The target is a DUF4142 domain-containing protein from Sphingomonas sp. 28-63-12.

Target sequence: MALVFFAAASSAFANTPPIPPPDPDRLAVAQRLVDALPLEAAVGDGFGSNGIAAEVADNAVAWFAIQSPEDRDENLKSVFYEKVKIESRTRVTAAIGDARASLSSLYARQLSERELMGAETFALTPEGKAFLLVQLSQDVGLRHLVSIFLYQRTFPELPRLLQSSRESSAILKKINRAQ

Starting minibinder sequence: MELDIEEVRKELREFYKEKGKGVKISEEAFVDKVAEAVEKYPDLLESEEDLQSFVEYLFYKYAGEAS

This is the structural model for those sequences.
């Protein structure tokens, strides 16, 4: 089913000439620039109410509702939400790493060596770090990029997490009834 | 990455017909919101896997919100 959907997206790619990889020396400079960016601080650890891990957990509850529309067990949903949020949070650092790699490739293709070096110099100053933290914290594109990678790393685990959640919810219901 | 946005819209309609049964967001709203996001951030979409993940992520995001 997803295969049929992305046949058209694959069609959009299928006749496109391969994009050449960036120059290795340019990529190395871009990697230094991206390493200087305060991405961890800009994205955060994901536990806040609007954090990226909480957003992935919200999406997982929506996935569950679509997969099991007749299951209205609010305790199960709450347990599942929390397990997905914890699992997703443990993957935030890796997803930011994926985003760093993607940004390095993008910057290496779009910027000259001079521009990359100037941006790196700026990013290493205290003034540059403060400015970039503000800009990156509000960068919707960056948030989408990290969200895509966090989704890719988390959503394959949802069936396992749901099964674990059903087991935990059943145990909690037995405990509550005994009290 | 260069995308044929009208073909993307067509594929989003097919996606919604398959996955959107019972969701509160309308087909038109879903297609418009996701196509706009895809068109606005084309550089995020360096692979079919990334496009698939972005579309699915946005689908569950919007399916979880009240329309």
């Amino acid at each position: 089913m997803a295969l049929v959907f992305f046949a058209a997206a694959s069609s959009a790619f299928a006749n496109t000439p391969p994009i050449p990889p960036p120059d290795p020396d340019r990529l190395a400079v871009a990697q230094r620039l991206v390493d200087a960016l305060p991405l961890e601080a800009a994205v955060g650890d994901g536990f806040g109410s609007n954090g990226i891990a909480a957003e992935v957990a919200d999406n997982a509850v929506a996935w569950f509702a679509i997969q099991s529309p007749e299951d209205r067990d609010e305790n199960l949903k709450s347990v599942f939400y929390e397990k997905v949020k914890i699992e997703s949070r443990t993957r935030v650092t890796a997803a930011i790493g994926d985003a760093r790699a993607s940004l390095s490739s993008l910057y290496a293709r779009q910027l000259s060596e001079r521009e990359l070096m100037g941006a790196e110099t700026f990013a290493l100053t205290p003034e540059g770090k403060a400015f970039l933290l503000v800009q990156l914290s509000q960068d919707v594109g960056l948030r989408h990029l990290v969200s895509i990678f966090l989704y890719q790393r988390t959503f394959p685990e949802l069936p396992r997490l749901l099964q674990s959640s059903r087991e935990s919810s059943a145990i909690l219901k037995k405990i509550n009834r005994a009290q | 990455m260069e995308l044929d946005i009208e073909e993307v819209r067509k594929e989003l309609r097919e996606f919604y017909k398959e996955k959107g049964k019972g969701v509160k967001i309308s087909e038109e709203a879903f297609v418009d919101k996701v196509a706009e996001a895809v068109e606005k951030y084309p550089d995020l979409l360096e692979s079919e896997e990334d496009l698939q993940s972005f579309v699915e992520y946005l689908f569950y995001k919007y399916a979880g919100e009240a329309s």

All structures and effects described here were computed, by predicting each complex and scoring its interface, and none was measured.

The first design applied D43→M/E48→F to the starting binder, which served as the template, and predicted binding was greatly reduced. D43, in a binder loop, had packed against target L106 and hydrogen-bonded to Q110; methionine only grazed S102, L106 and L145. In helix 3, F48 still contacted target F6 but lost both the packing against F13 and the hydrogen bond to S10. Removing two polar anchors may explain the decline, although their effects could not be separated.

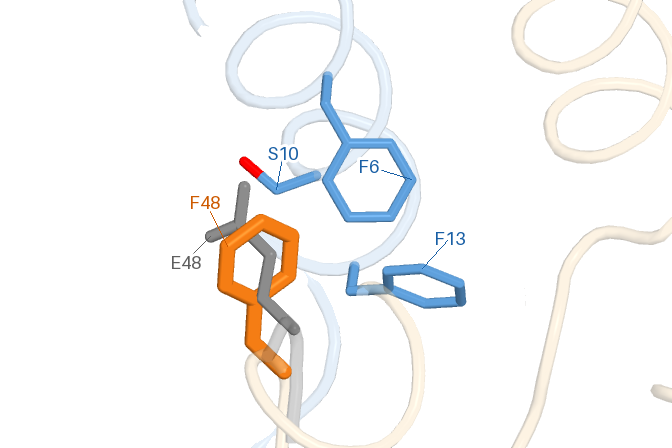
Binder mutation E48→F near target F6, S10 and F13, with the old side chain gray, the new one orange and target residues blue. Throughout, dashed lines are the polar contacts of just the one model drawn; the text follows the consensus of the predictions, so the two can differ.

E56→M, in binder helix 3, was computed to be unfavorable. Glutamate had both packed against target Y151 and hydrogen-bonded to it. Methionine preserved only the packing, which suggested that a good partner for the tyrosine was worth more here than added hydrophobicity.

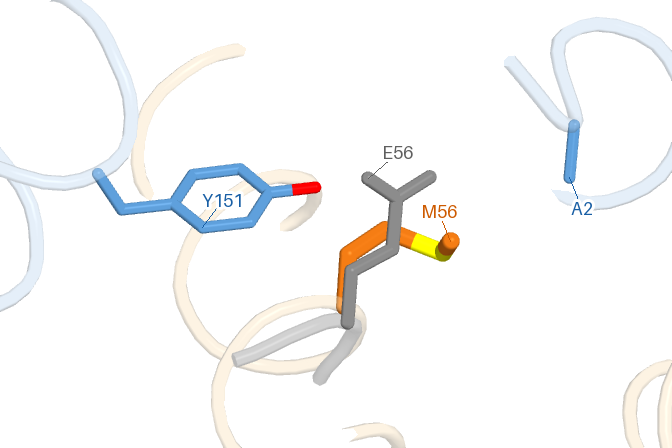
E56→M beside target A2 and Y151.

With E7→S in helix 1, predicted binding was essentially unchanged. The glutamate had no persistent contact with the target, and serine merely brushed target A12, so little was lost or gained. The template retained E7.

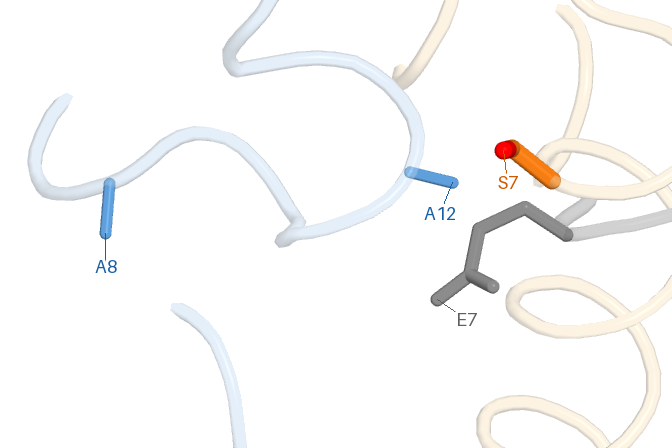
E7→S with target A8 and A12.

F59→Y, in helix 3, was far inferior by the score. Binder F59 had rested against target I66, whereas the tyrosine variant could not be placed reliably on the target. The added hydroxyl may have been hard to accommodate in nonpolar surroundings.

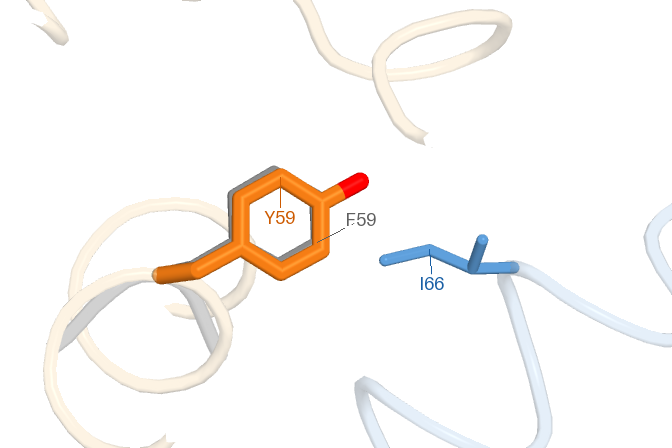
F59→Y next to target I66.

L3→F, in the binder's N-terminal loop, scored about level with the template and was not adopted. Leucine had packed against target F13, while phenylalanine found no lasting partner. That contact therefore seemed to contribute little.

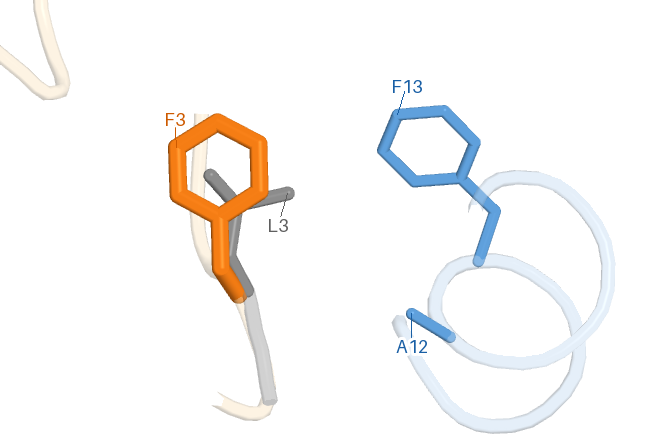
L3→F near target A12 and F13.

Predicted binding fell sharply with E18→V in helix 1. The glutamate had only skimmed target A2, yet the variant's binding mode was uncertain. So faint a contact did not explain the loss.

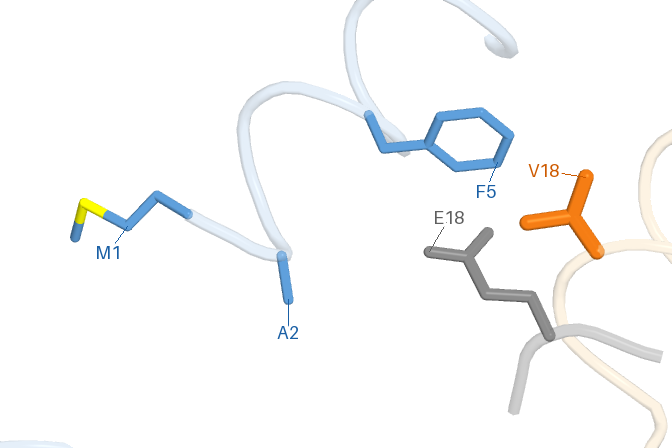
E18→V with target M1, A2 and F5.

The helix 1 pair E14→L/F15→Y was computed to be strongly unfavorable. Position 14 made no sustained target contact with either side chain, and Y15 actually packed against target F5, which F15 had only grazed. These contacts did not account for the result, and neither mutation could be singled out.

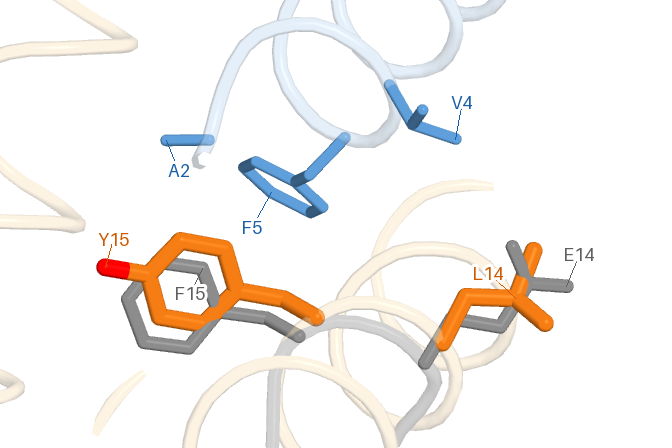
E14→L/F15→Y alongside target A2, V4 and F5.

F54→I, in helix 3, greatly reduced predicted binding. The phenylalanine ring had lain against target H144 and I148, and with isoleucine no dependable arrangement of the complex emerged. A smaller, β-branched residue probably could not replace the broad aromatic face, despite being hydrophobic too.

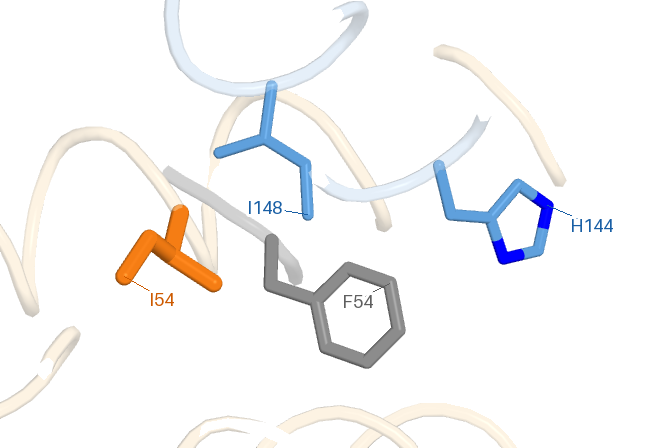
F54→I beside target H144 and I148.

The design carrying E7→D/G64→H was markedly inferior by the score. D7 hardly reached target A12, while H64, in helix 3, packed against A62, which glycine had only brushed. Elsewhere, binder E2 and L44 gained backbone hydrogen bonds to target T16 and S102, but binder S53 lost its packing against Y151, and Y60 against F155. The binder may have shifted at the expense of these aromatic contacts, though which mutation was responsible remained unclear.

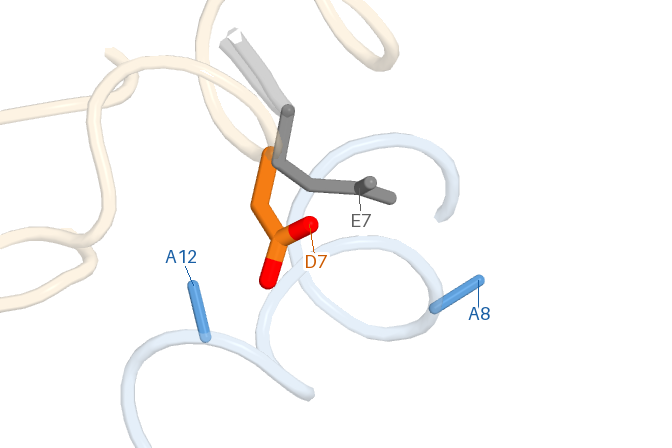
E7→D with target A8 and A12.

For D43→Q/E56→A, the computed effect was highly unfavorable. The template's two carboxylates had hydrogen-bonded to target Q110 and Y151, and without them the complex could not be modelled with confidence. This agreed with the earlier designs that replaced either acid, but did not reveal each mutation's share.

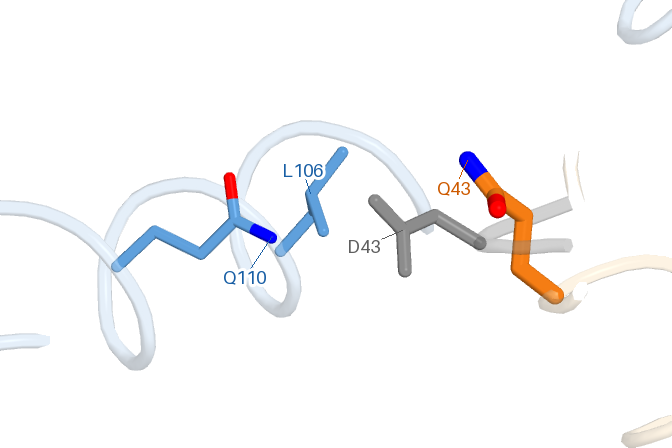
D43→Q, laid onto the template's pose, with target L106 and Q110.

E18→A left predicted binding much reduced. As with valine, the binder had no well-defined placement on the target. Alanine is small and favors helices, so valine's branching was unlikely to be the whole problem at this position.

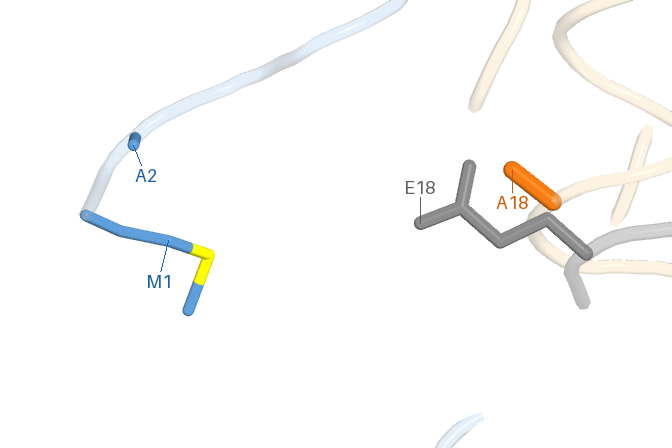
E18→A near target M1 and A2.

E18→L was far inferior to the template by the score, even though leucine packed against target V4. Nonpolar residues of three sizes had now fared poorly here. The glutamate's charge or polarity may have mattered, perhaps within the binder itself, but its target contacts offered no explanation.

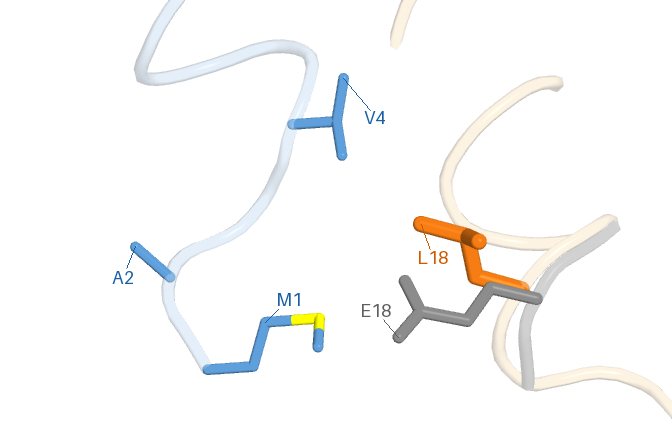
E18→L with target M1, A2 and V4.

Y57→M, in helix 3, improved predicted binding. Tyrosine had hydrogen-bonded to target E55 and contacted N59, S147 and Y151. Methionine gave up the bond to E55 and the packing against N59, kept S147 and Y151, and added I148. Its flexible, nonpolar chain plausibly fitted this patch of target helix better than a rigid ring did. This design became the template.

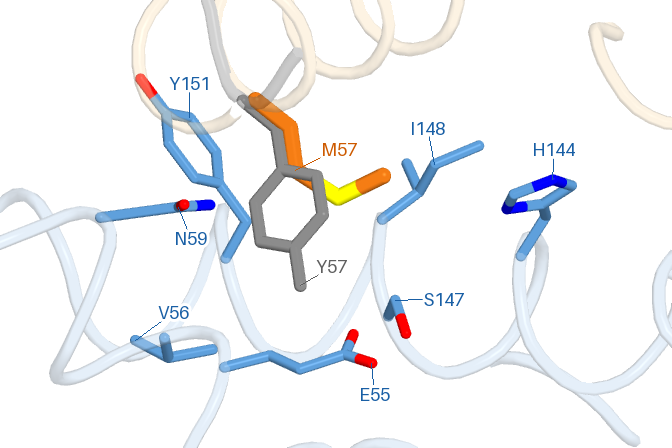
Y57→M among target E55, N59, S147, I148 and Y151.

S53→T/G64→R, both in helix 3 of the M57 template, was computed to be favorable. Threonine preserved serine's hydrogen bond to target Q152 and its packing against Y151 and Q152, and added contact with I148, presumably through the extra methyl group. Where glycine had made no stable contact, R64 formed salt bridges with target E55 and D58, hydrogen-bonded to N59 and packed against D58 and A62. Binder K61 also gained a salt bridge to E55. Closer packing and complementary charge could both have contributed, since neither mutation was tested alone. Both entered the template.

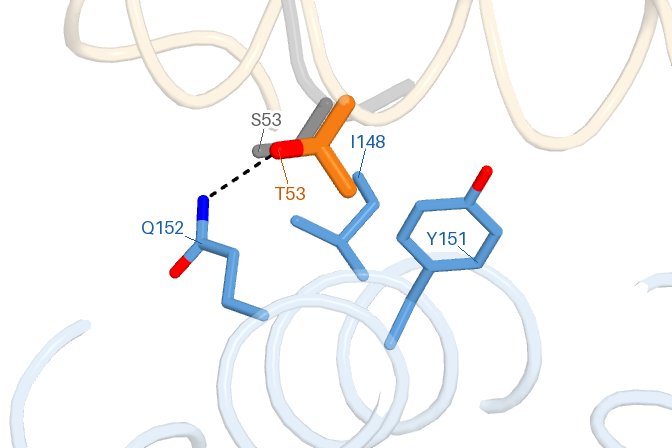
S53→T with target I148, Y151 and Q152.

Y60→L, in helix 3 of that template, was much inferior by the score. The tyrosine had spanned target N59, A62, W63, I66 and F155, whereas the leucine variant gave no trustworthy docking arrangement. Leucine was probably too small to bridge these residues, and lacked a ring to set against the two aromatics. Y60 was retained.

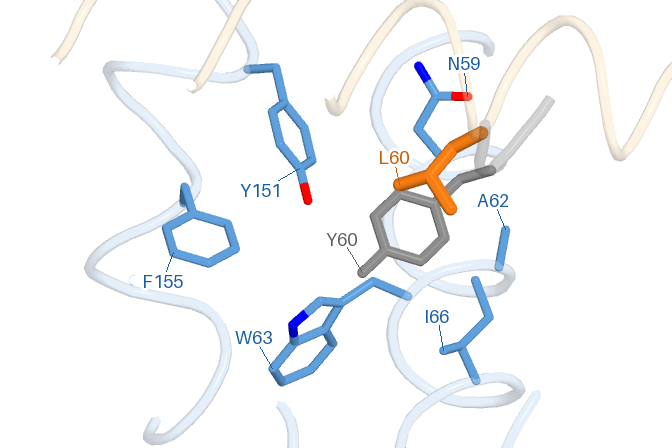
Y60→L amid target N59, A62, W63, I66, Y151 and F155.

The best design overall thus carried S53→T/Y57→M/G64→R. It was far superior to the starting binder by the score, and its interface was predicted with confidence.

Final sequence: MELDIEEVRKELREFYKEKGKGVKISEEAFVDKVAEAVEKYPDLLESEEDLQTFVEMLFYKYAREAS

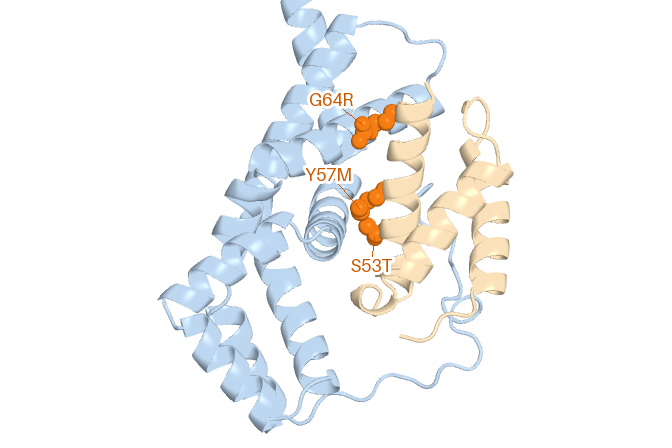
The whole final complex, with the target pale blue, the binder pale orange and side chains that differ from the start as orange spheres.

Taken together, the predictions favored an interface carried mainly by binder helix 3 and the loop before it. Its core called for aromatic side chains: F54 against target H144 and I148, F59 against I66, and Y60 across the patch containing W63 and F155. Flexible, nonpolar methionine was preferred to tyrosine at binder position 57, beside target S147, I148 and Y151. Small, hydrogen-bonding T53 at target Q152 and positively charged R64 at the acidic E55 and D58 were favored as a pair.

Around this core, the predictions supported keeping the binder's acids, namely D43 facing target Q110, E48 beside F6 and F13, E56 at Y151, and E18, although D43 and E48 were changed only in combinations. They argued against replacing these acids with nonpolar residues, substituting aliphatic side chains at 54 or 60, or adding a hydroxyl at 59. Binder positions 3 and 7 tolerated phenylalanine and serine, respectively, with no predicted gain.